Substitutions in a minibinder against a grass bHLH protein with an ACT-like domain

The surface covered by the starting binder ran along the target's long N-terminal helix and continued onto neighbouring strands and loops. The target was a plant bHLH transcription factor ACT-like domain-containing protein from Poaceae, possibly represented by just one domain, and the binder was an 81-residue, three-helix protein. All structures and effects described here were computed, and none was measured.

Target sequence: TDKISILGSTIQYVKQLEEKVKTLEEQNARRTSSESSTGPSGSAESVGGDSNSSVEVTIHENTVLLKICCESRSGVLVMIISKLESLGLSIINTSVLPFTNTYFSISITAKIGEGFSTTVELVNNLNMALRDFS

Starting binder sequence: SNEDIIMAQYREVMRLARRLVRRIDRGKVEVGNGNGRIMRELISIKSKLLMLMSLSTRLVGTDSPREAAEYIRQMEEVMAQ

In silico complex, binder last:
């Protein structure tokens, strides 16, 4: 009965997640449609010079946690790792989760080493590298 | 029998979860442009689905009550997040 109970709960939970996905897809579709109808000069086109990527950085003590979402292109992971090392980070762990047929979700844990400057500089350099890679 | 019910539920979990993972993967959600929150939520959901699929598979494949209890605890943790 324990297995029956938890599997039943899991079925219901997956159905809840499906409804949440539907809501998120609707929100995304409305945003994309509104952005398209707003016209060219909108904030999206000014920002649209940006790559199709996002970078989040968290620092805890001497450890940097990076979460990167970018287009799934050959060699992008190697480029990211190489760039991070050149910026003074020592990679501890890398995890890649394919997300959609178009994107990678990349999680990296690294230690701060010699030559590391600031998280702002890290993010700026990484965003620039991702843009240039595409 | 209980075993038949368990396997039917397992197949349903896998069917629903696989379908939802495929739906997420085929979605047209763009990265950037301030939609990062939607993307992060979809990534989190996919991660939970993959974890629940793996845990469910291990759960139905074990005869060890100790292992089963641990898998159940982990499944509860995933669903509580």
């Amino acid at each position: 009965t324990d297995k029956i109970s938890i599997l039943g709960s899991t079925i219901q939970y997956v159905k809840q997640l499906e409804e949440k996905v539907k809501t998120l897809e609707e929100q995304n579709a409305r945003r994309t449609s509104s952005e398209s109808s707003t016209g060219p000069s909108g904030s999206a086109e000014s920002v649209g010079g940006d790559s199709n990527s996002s970078v989040e950085v968290t620092i805890h003590e001497n450890t940097v946690l990076l979460k990167i979402c970018c287009e799934s292109r050959s060699g992008v992971l190697v480029m990211i790792i190489s760039k991070l090392e050149s910026l003074g980070l020592s990679i501890i762990n890398t995890s890649v989760l394919p997300f959609t047929n178009t994107y990678f979700s990349i999680s990296i844990t690294a230690k701060i080493g010699e030559g590391f400057s600031t998280t702002v500089e890290l993010v700026n350099n990484l965003n620039m590298a991702l843009r240039d890679f595409s | 029998s209980n075993e038949d019910i368990i396997m039917a539920q397992y197949r349903e979990v896998m069917r629903l979860a696989r379908r939802l993972v495929r739906r997420i993967d085929r979605g047209k959600v763009e990265v950037g442009n301030g939609n990062g929150r939607i993307m992060r939520e979809l990534i989190s959901i996919k991660s939970k689905l993959l974890m629940l699929m793996s845990l469910s598979t291990r759960l139905v494949g074990t005869d060890s009550p100790r292992e089963a209890a641990e898998y159940i605890r982990q499944m509860e943790e995933v669903m509580a997040q």

Each design was made from, and compared with, the best design so far, initially the starting binder. Substitutions and helix numbers always refer to the binder.

Design 1 carried L49W in helix 2, where the leucine had rested against target V14 and L17. It was predicted to bind more weakly. The tryptophan reached only V14 and the binder moved on the target, suggesting that the large, rigid ring fitted this hydrophobic patch less well.

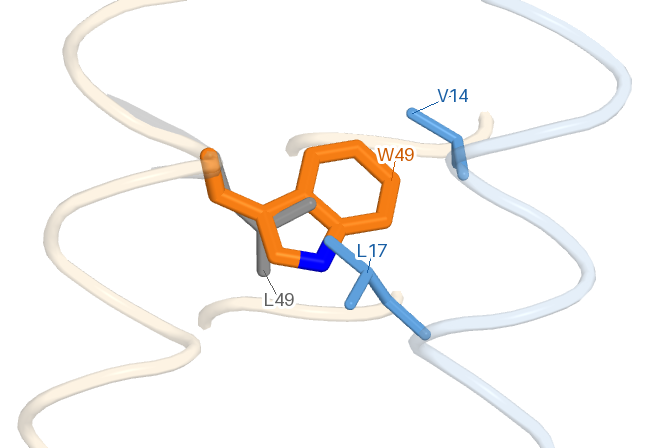
L49W near target V14 and L17, with the old binder overlaid on the new pose; in close-ups, old side chains are gray, new ones orange and target residues blue. Only one of the repeated predictions is pictured each time, with dashes for its possible hydrogen bonds; the text follows the consensus of the predictions, so the two can differ.

Design 2 combined Q9H and R23L in helix 1 with K46A in helix 2. Q9 had touched target I4, L7 and I11, hydrogen bonding to the I4 backbone; R23 had lain against target K22 and paired with E25; K46 had contacted target L97 and the P98 backbone. Predicted binding was far weaker. In an altered pose, H9 hydrogen bonded to target T10 instead, L23 touched E25 without a salt bridge, and A46 made no lasting contact. The lost polar interactions may have mattered, but no single substitution could be blamed.

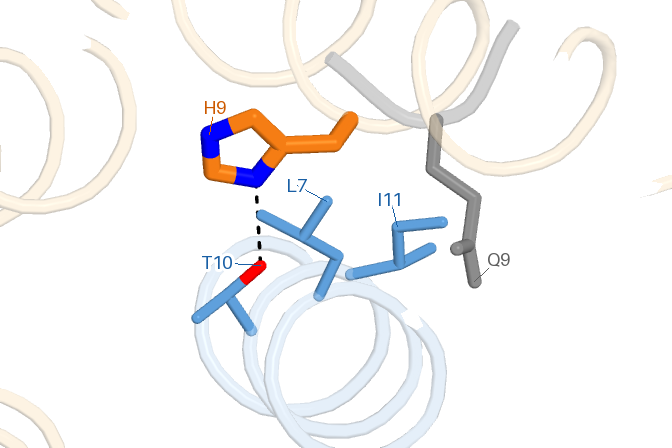
Q9H with target L7, T10 and I11, the old binder overlaid.

Design 3 introduced I5T, V13I and L20K along helix 1. I5 had touched target I4, V13 target T10 and I11, and L20 target L17, E18 and V21. The set was predicted to be tolerated, with no appreciable change. The binder shifted, T5 stayed on I4, and I13 added target L7. K20 lost L17 but formed a salt bridge with E18, perhaps an even trade.

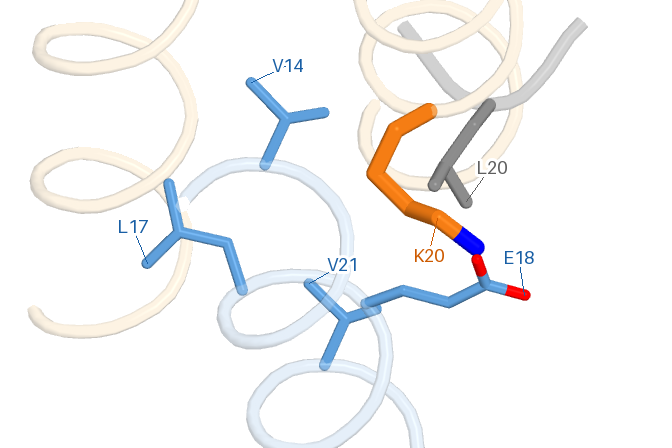
L20K with target V14, L17, E18 and V21.

Design 4 placed R40H, L49Y and L59R in helix 2. R40 had formed a salt bridge with target E56, L49 had covered target V14 and L17, and L59 had met target K3 and L7. The combination was predicted to be severely damaging. H40 touched target E56 and K67 without the salt bridge, while Y49 and R59 held no stable contacts. Losing both leucines from the target helix was a plausible cause, though their separate effects were unresolved.

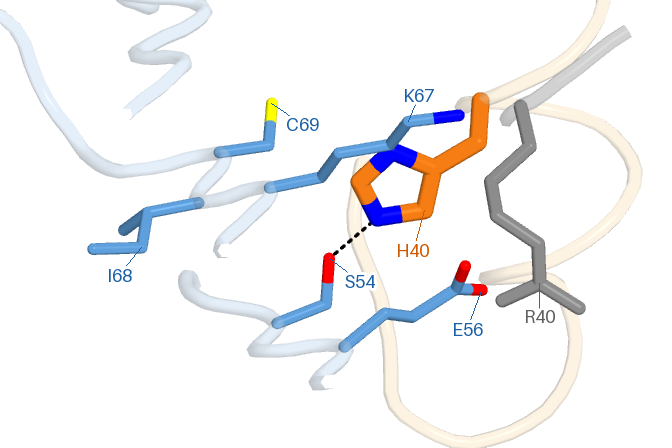
R40H with target S54, E56, K67, I68 and C69.

Design 5 made one conservative exchange in each helix: R19K, K48R and E76D. R19 had paired with target E18, whereas K48 and E76 had only grazed target Y13 and I6, respectively. Predicted binding was essentially unchanged. K19 lost the salt bridge and D76 remained peripheral. R48 hydrogen bonded to Y13 but approached the like-charged target K20, so gains and losses may have cancelled.

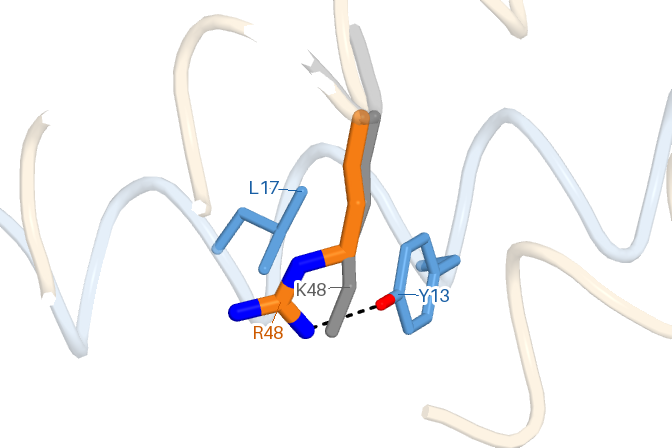
K48R with target Y13 and L17.

Design 6 carried S54E, at a helix 2 serine that had no persistent contact with the target. It was predicted to bind more tightly and became the best design so far. The glutamate lay against target T119 and hydrogen bonded to it, probably because the longer side chain could span a gap that serine could not. The binder also repositioned, gaining salt bridges from its R23 to target E18 and its K28 to target E56, so the benefit need not have been purely local.

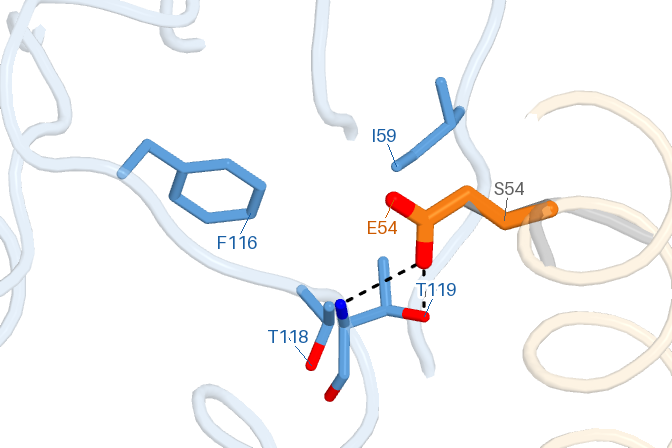
S54E with target I59, F116, T118 and T119, the old binder overlaid.

Design 7, built on S54E, added N33D in the loop after helix 1, where the asparagine had not engaged the target. The prediction showed no real change in binding. The aspartate was equally unengaged, apparently leaving its charge without a partner.

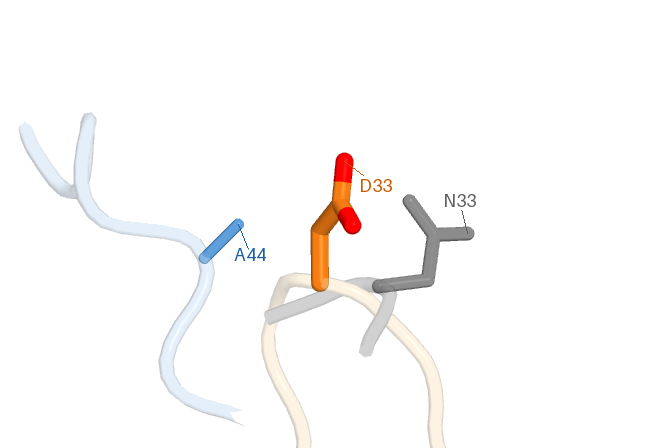
N33D with target A44, the old binder overlaid.

In design 8, M51R replaced a helix 2 methionine that had leaned on target V120 and V123. This was predicted to be tolerated. The arginine found no regular partner and the pose changed, suggesting that the methionine's hydrophobic contacts were dispensable.

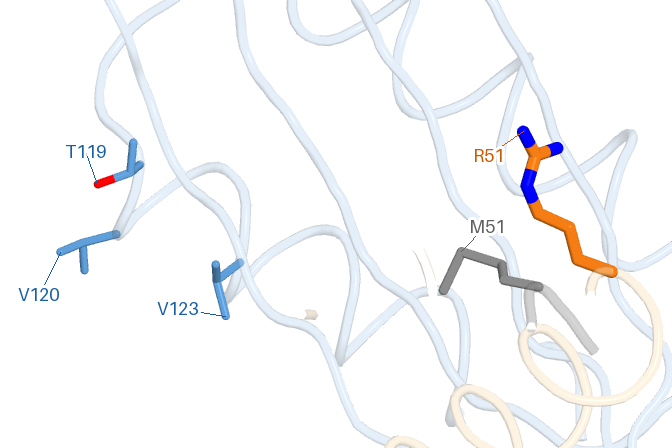
M51R with target T119, V120 and V123.

Design 9 combined Y10F, M51F and V78I, one per helix. Y10 had brushed target L7, M51 had contacted target V120 and V123, and V78 had skirted target Y13 and V120. It was predicted to bind about as well. F10 and I78 stayed marginal, while in a shifted pose F51 met target L77, I81 and V96, possibly swapping one hydrophobic patch for an equivalent one.

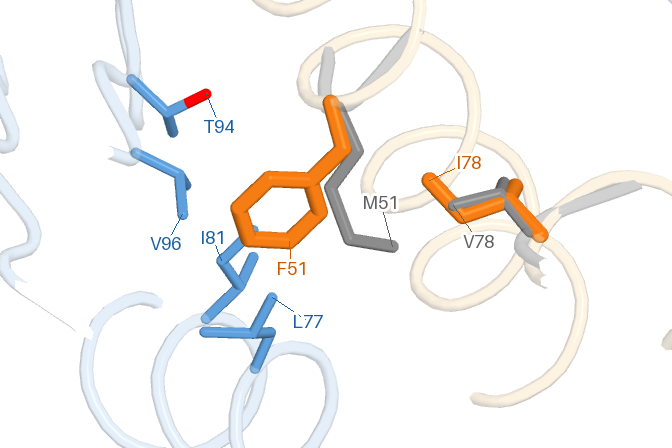
M51F and V78I with target L77, I81, T94 and V96, the old binder overlaid.

Design 10 carried R58L in helix 2, where the arginine had hydrogen bonded to the backbone of target S117. The substitution was predicted to be neutral. Leucine made no sustained contact, so that bond had probably contributed little.

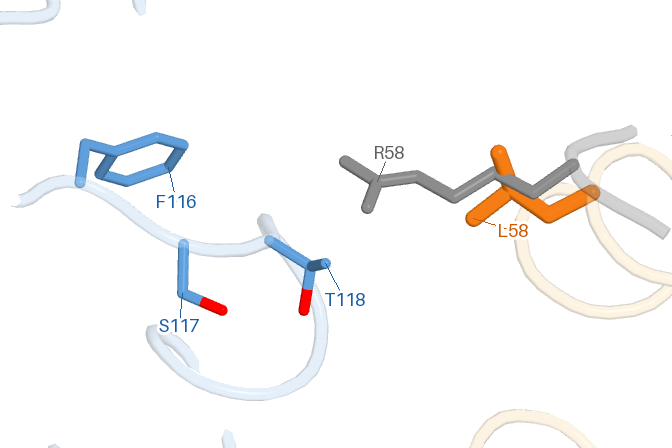
R58L with target F116, S117 and T118.

Design 11 introduced N35S at a loop residue that had lightly touched target N28 and R31. Predicted binding stayed much the same. The serine only grazed R31, consistent with a position at the fringe of the interface.

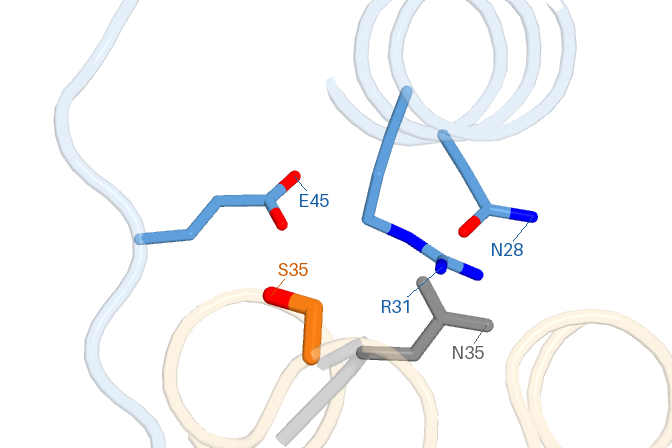
N35S with target N28, R31 and E45.

Design 12 joined L20Y and V29L in helix 1 with I43Y in helix 2. L20 had covered target L17, E18 and V21, V29 had brushed target N28, and I43 had touched target S54. Weaker binding was predicted. Y20 hydrogen bonded to E18 and reached target V14 but left L17 and V21; L29 lost contact, and Y43 met target C69. The binder's R23 also lost its salt bridge to E18. The aromatic rings may have fitted poorly, although neither was tested alone.

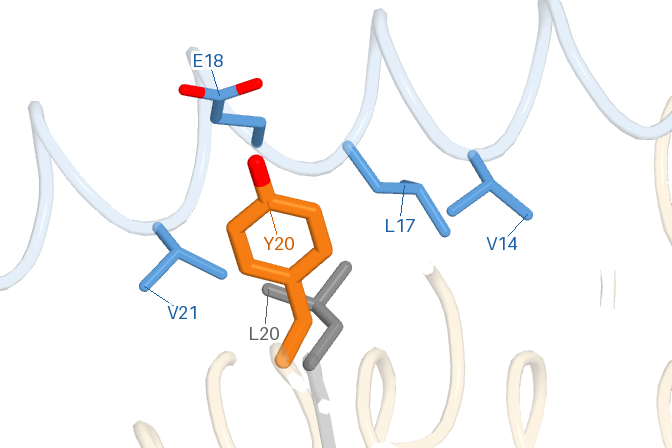
L20Y with target V14, L17, E18 and V21.

Design 13 carried R40N, I43M and E54I in helix 2, replacing residues that had contacted target N52, S54 and T119, respectively. Together they were predicted to be tolerated. N40 and M43 disengaged, and the repositioned binder brought I54 against target F99 and Y103. The hydrogen bond to T119 thus appeared replaceable, perhaps by this hydrophobic contact.

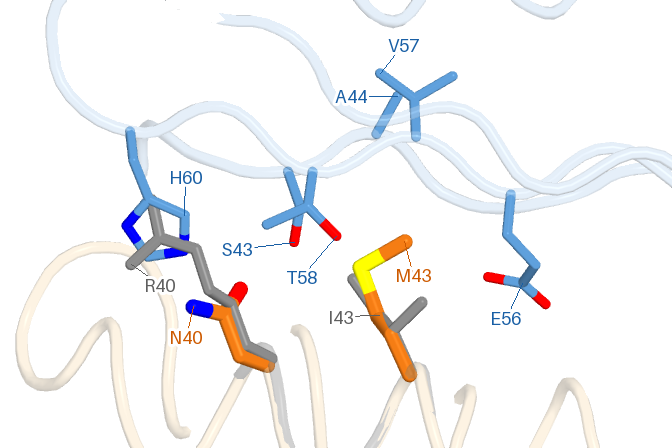
R40N and I43M with target S43, A44, E56, V57, T58 and H60, the old binder overlaid.

Design 14 combined I5V in helix 1 with L50D and V60A in helix 2. I5 had touched target I4, while L50 had only skimmed target V57 and T58, and V60 target K3 and L7. No clear change in binding was predicted. V5 retained I4, D50 stayed marginal and A60 lost contact. Probably little was sacrificed because neither helix 2 residue had been closely engaged.

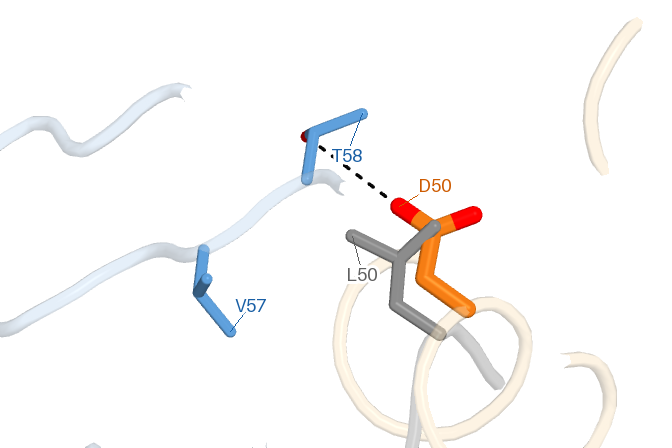
L50D with target V57 and T58.

Design 15 introduced V13W and L16W in helix 1 and M79L in helix 3. V13 had met target T10 and I11, L16 target K15, and M79 target I6, S9, T10 and Y13. It was predicted to bind more weakly. All three kept their partners and both tryptophans added target V14, but the binder's R19 lost its salt bridge to target E18. Crowding by the rings was possible, though the contacts did not clearly explain the result.

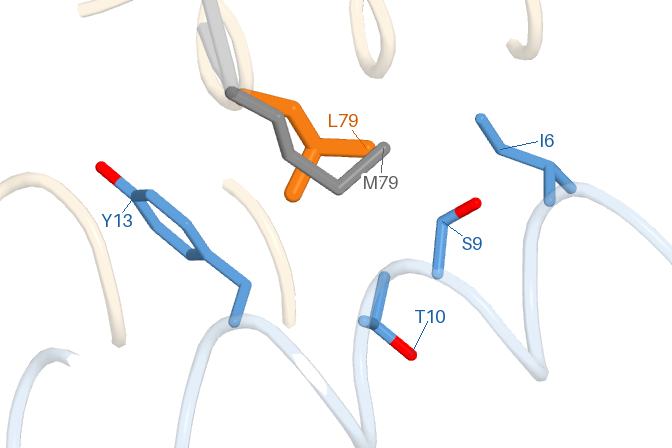
M79L with target I6, S9, T10 and Y13.

Design 16 carried R23H. This helix 1 arginine had paired with target E18 and E25 while lying near the positively charged target K22. The substitution was predicted to leave binding about level. With the pose adjusted, histidine hydrogen bonded to E25; relief of repulsion from K22 may have offset the lost salt bridges.

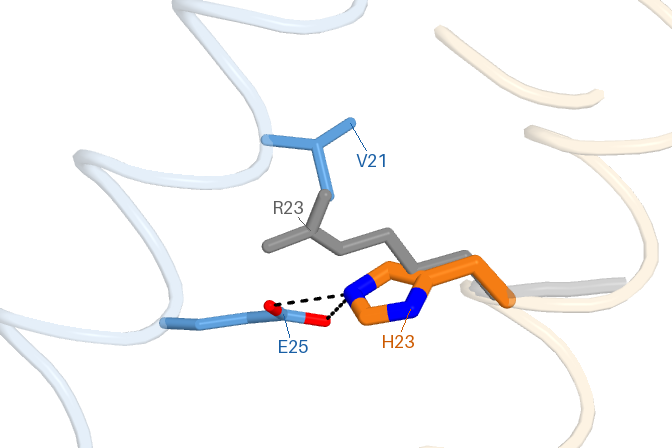
R23H with target V21 and E25, the old binder overlaid.

In design 17, Q9L replaced the helix 1 glutamine that had touched target I4, L7 and I11 and hydrogen bonded to the I4 backbone. It was predicted to be tolerated. Leucine kept all three nonpolar partners, suggesting that packing here could do without the hydrogen bond.

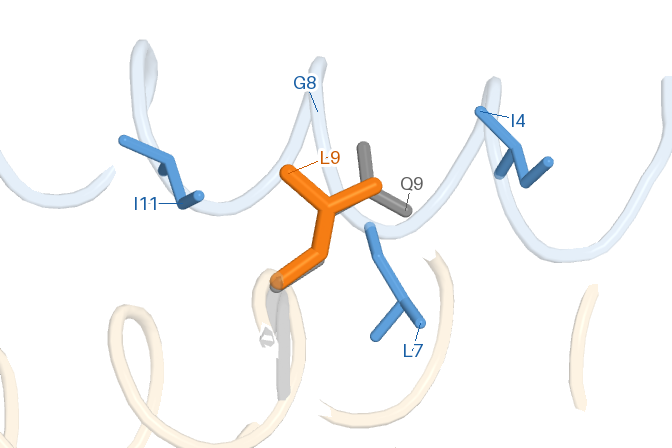
Q9L with target I4, L7, G8 and I11, the old binder overlaid.

Design 18 carried R23S, again removing the arginine situated among target E18, K22 and E25. Predicted binding was little altered. Serine made only glancing contact with E25, which supported the inference that the arginine's attractions and repulsion had yielded little net benefit.

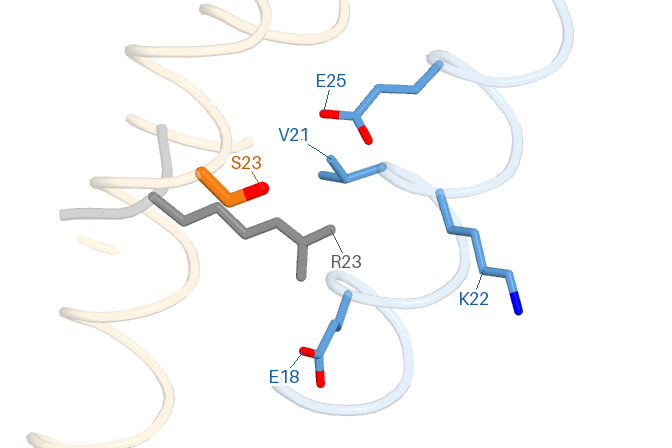
R23S with target E18, V21, K22 and E25.

Design 19 combined G27L and K28M in helix 1 with N33D in the following loop. G27 and N33 had lacked stable contacts, and K28 had formed a salt bridge with target E56. It was predicted to bind far more tightly and became the best design so far. L27 settled against target L24 and E25, and M28 against target F99. D33 met target T100 and N101, hydrogen bonding to N101, including its backbone. N33D alone had been neutral, so the gain presumably required one or both hydrophobic substitutions, which may also have positioned the loop.

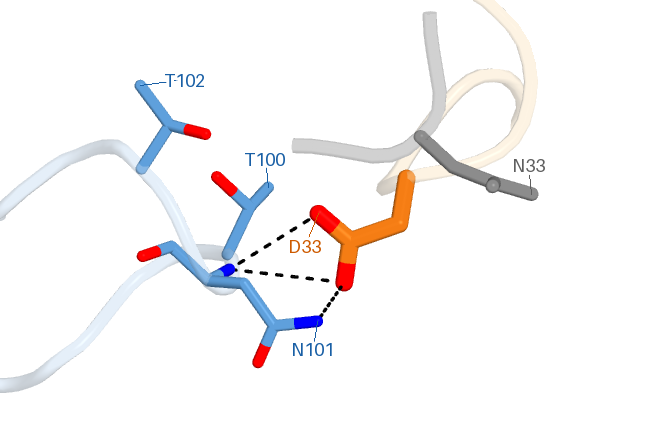
N33D with target T100, N101 and T102.

Design 19 was the best overall, carrying G27L, K28M, N33D and S54E. It was predicted to bind far more tightly than the starting binder, with a confidently modelled interface.

Final binder sequence: SNEDIIMAQYREVMRLARRLVRRIDRLMVEVGDGNGRIMRELISIKSKLLMLMELSTRLVGTDSPREAAEYIRQMEEVMAQ

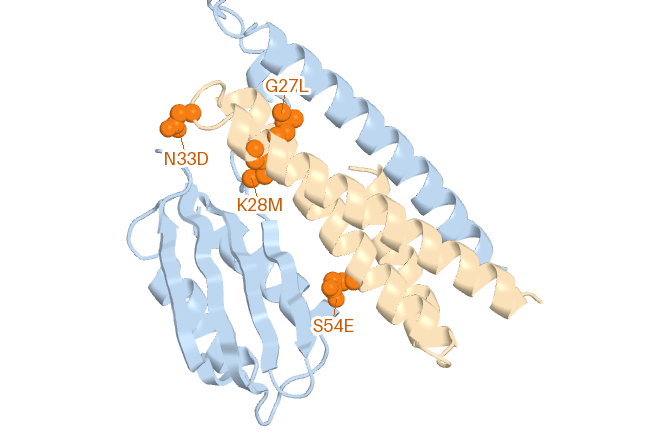
The final complex, with the target pale blue, the binder pale orange and side chains differing from the start as orange spheres.

Overall, the predictions favored aliphatic side chains along the target's N-terminal helix. Binder L49 on target V14 and L17 had the most direct support, within an interface also carried by binder V13, L20, L52, L59 and M79. They favored extending this cover with leucine at binder position 27 and methionine at 28, toward target L24 and F99, together with aspartate at 33 facing target N101. At binder position 54, glutamate reaching target T119 was advantageous over serine, although isoleucine was tolerated in combination.

Binder positions 23, 35, 51 and 58 appeared permissive, and position 9 accepted glutamine or leucine. The predictions argued mainly against bulky aromatics facing the target helix, directly for tryptophan at binder position 49 and only through combined substitutions at 13, 16 and 20. Arginine at 59 and the combination of Q9H, R23L and K46A also belonged to designs with much weaker predicted binding.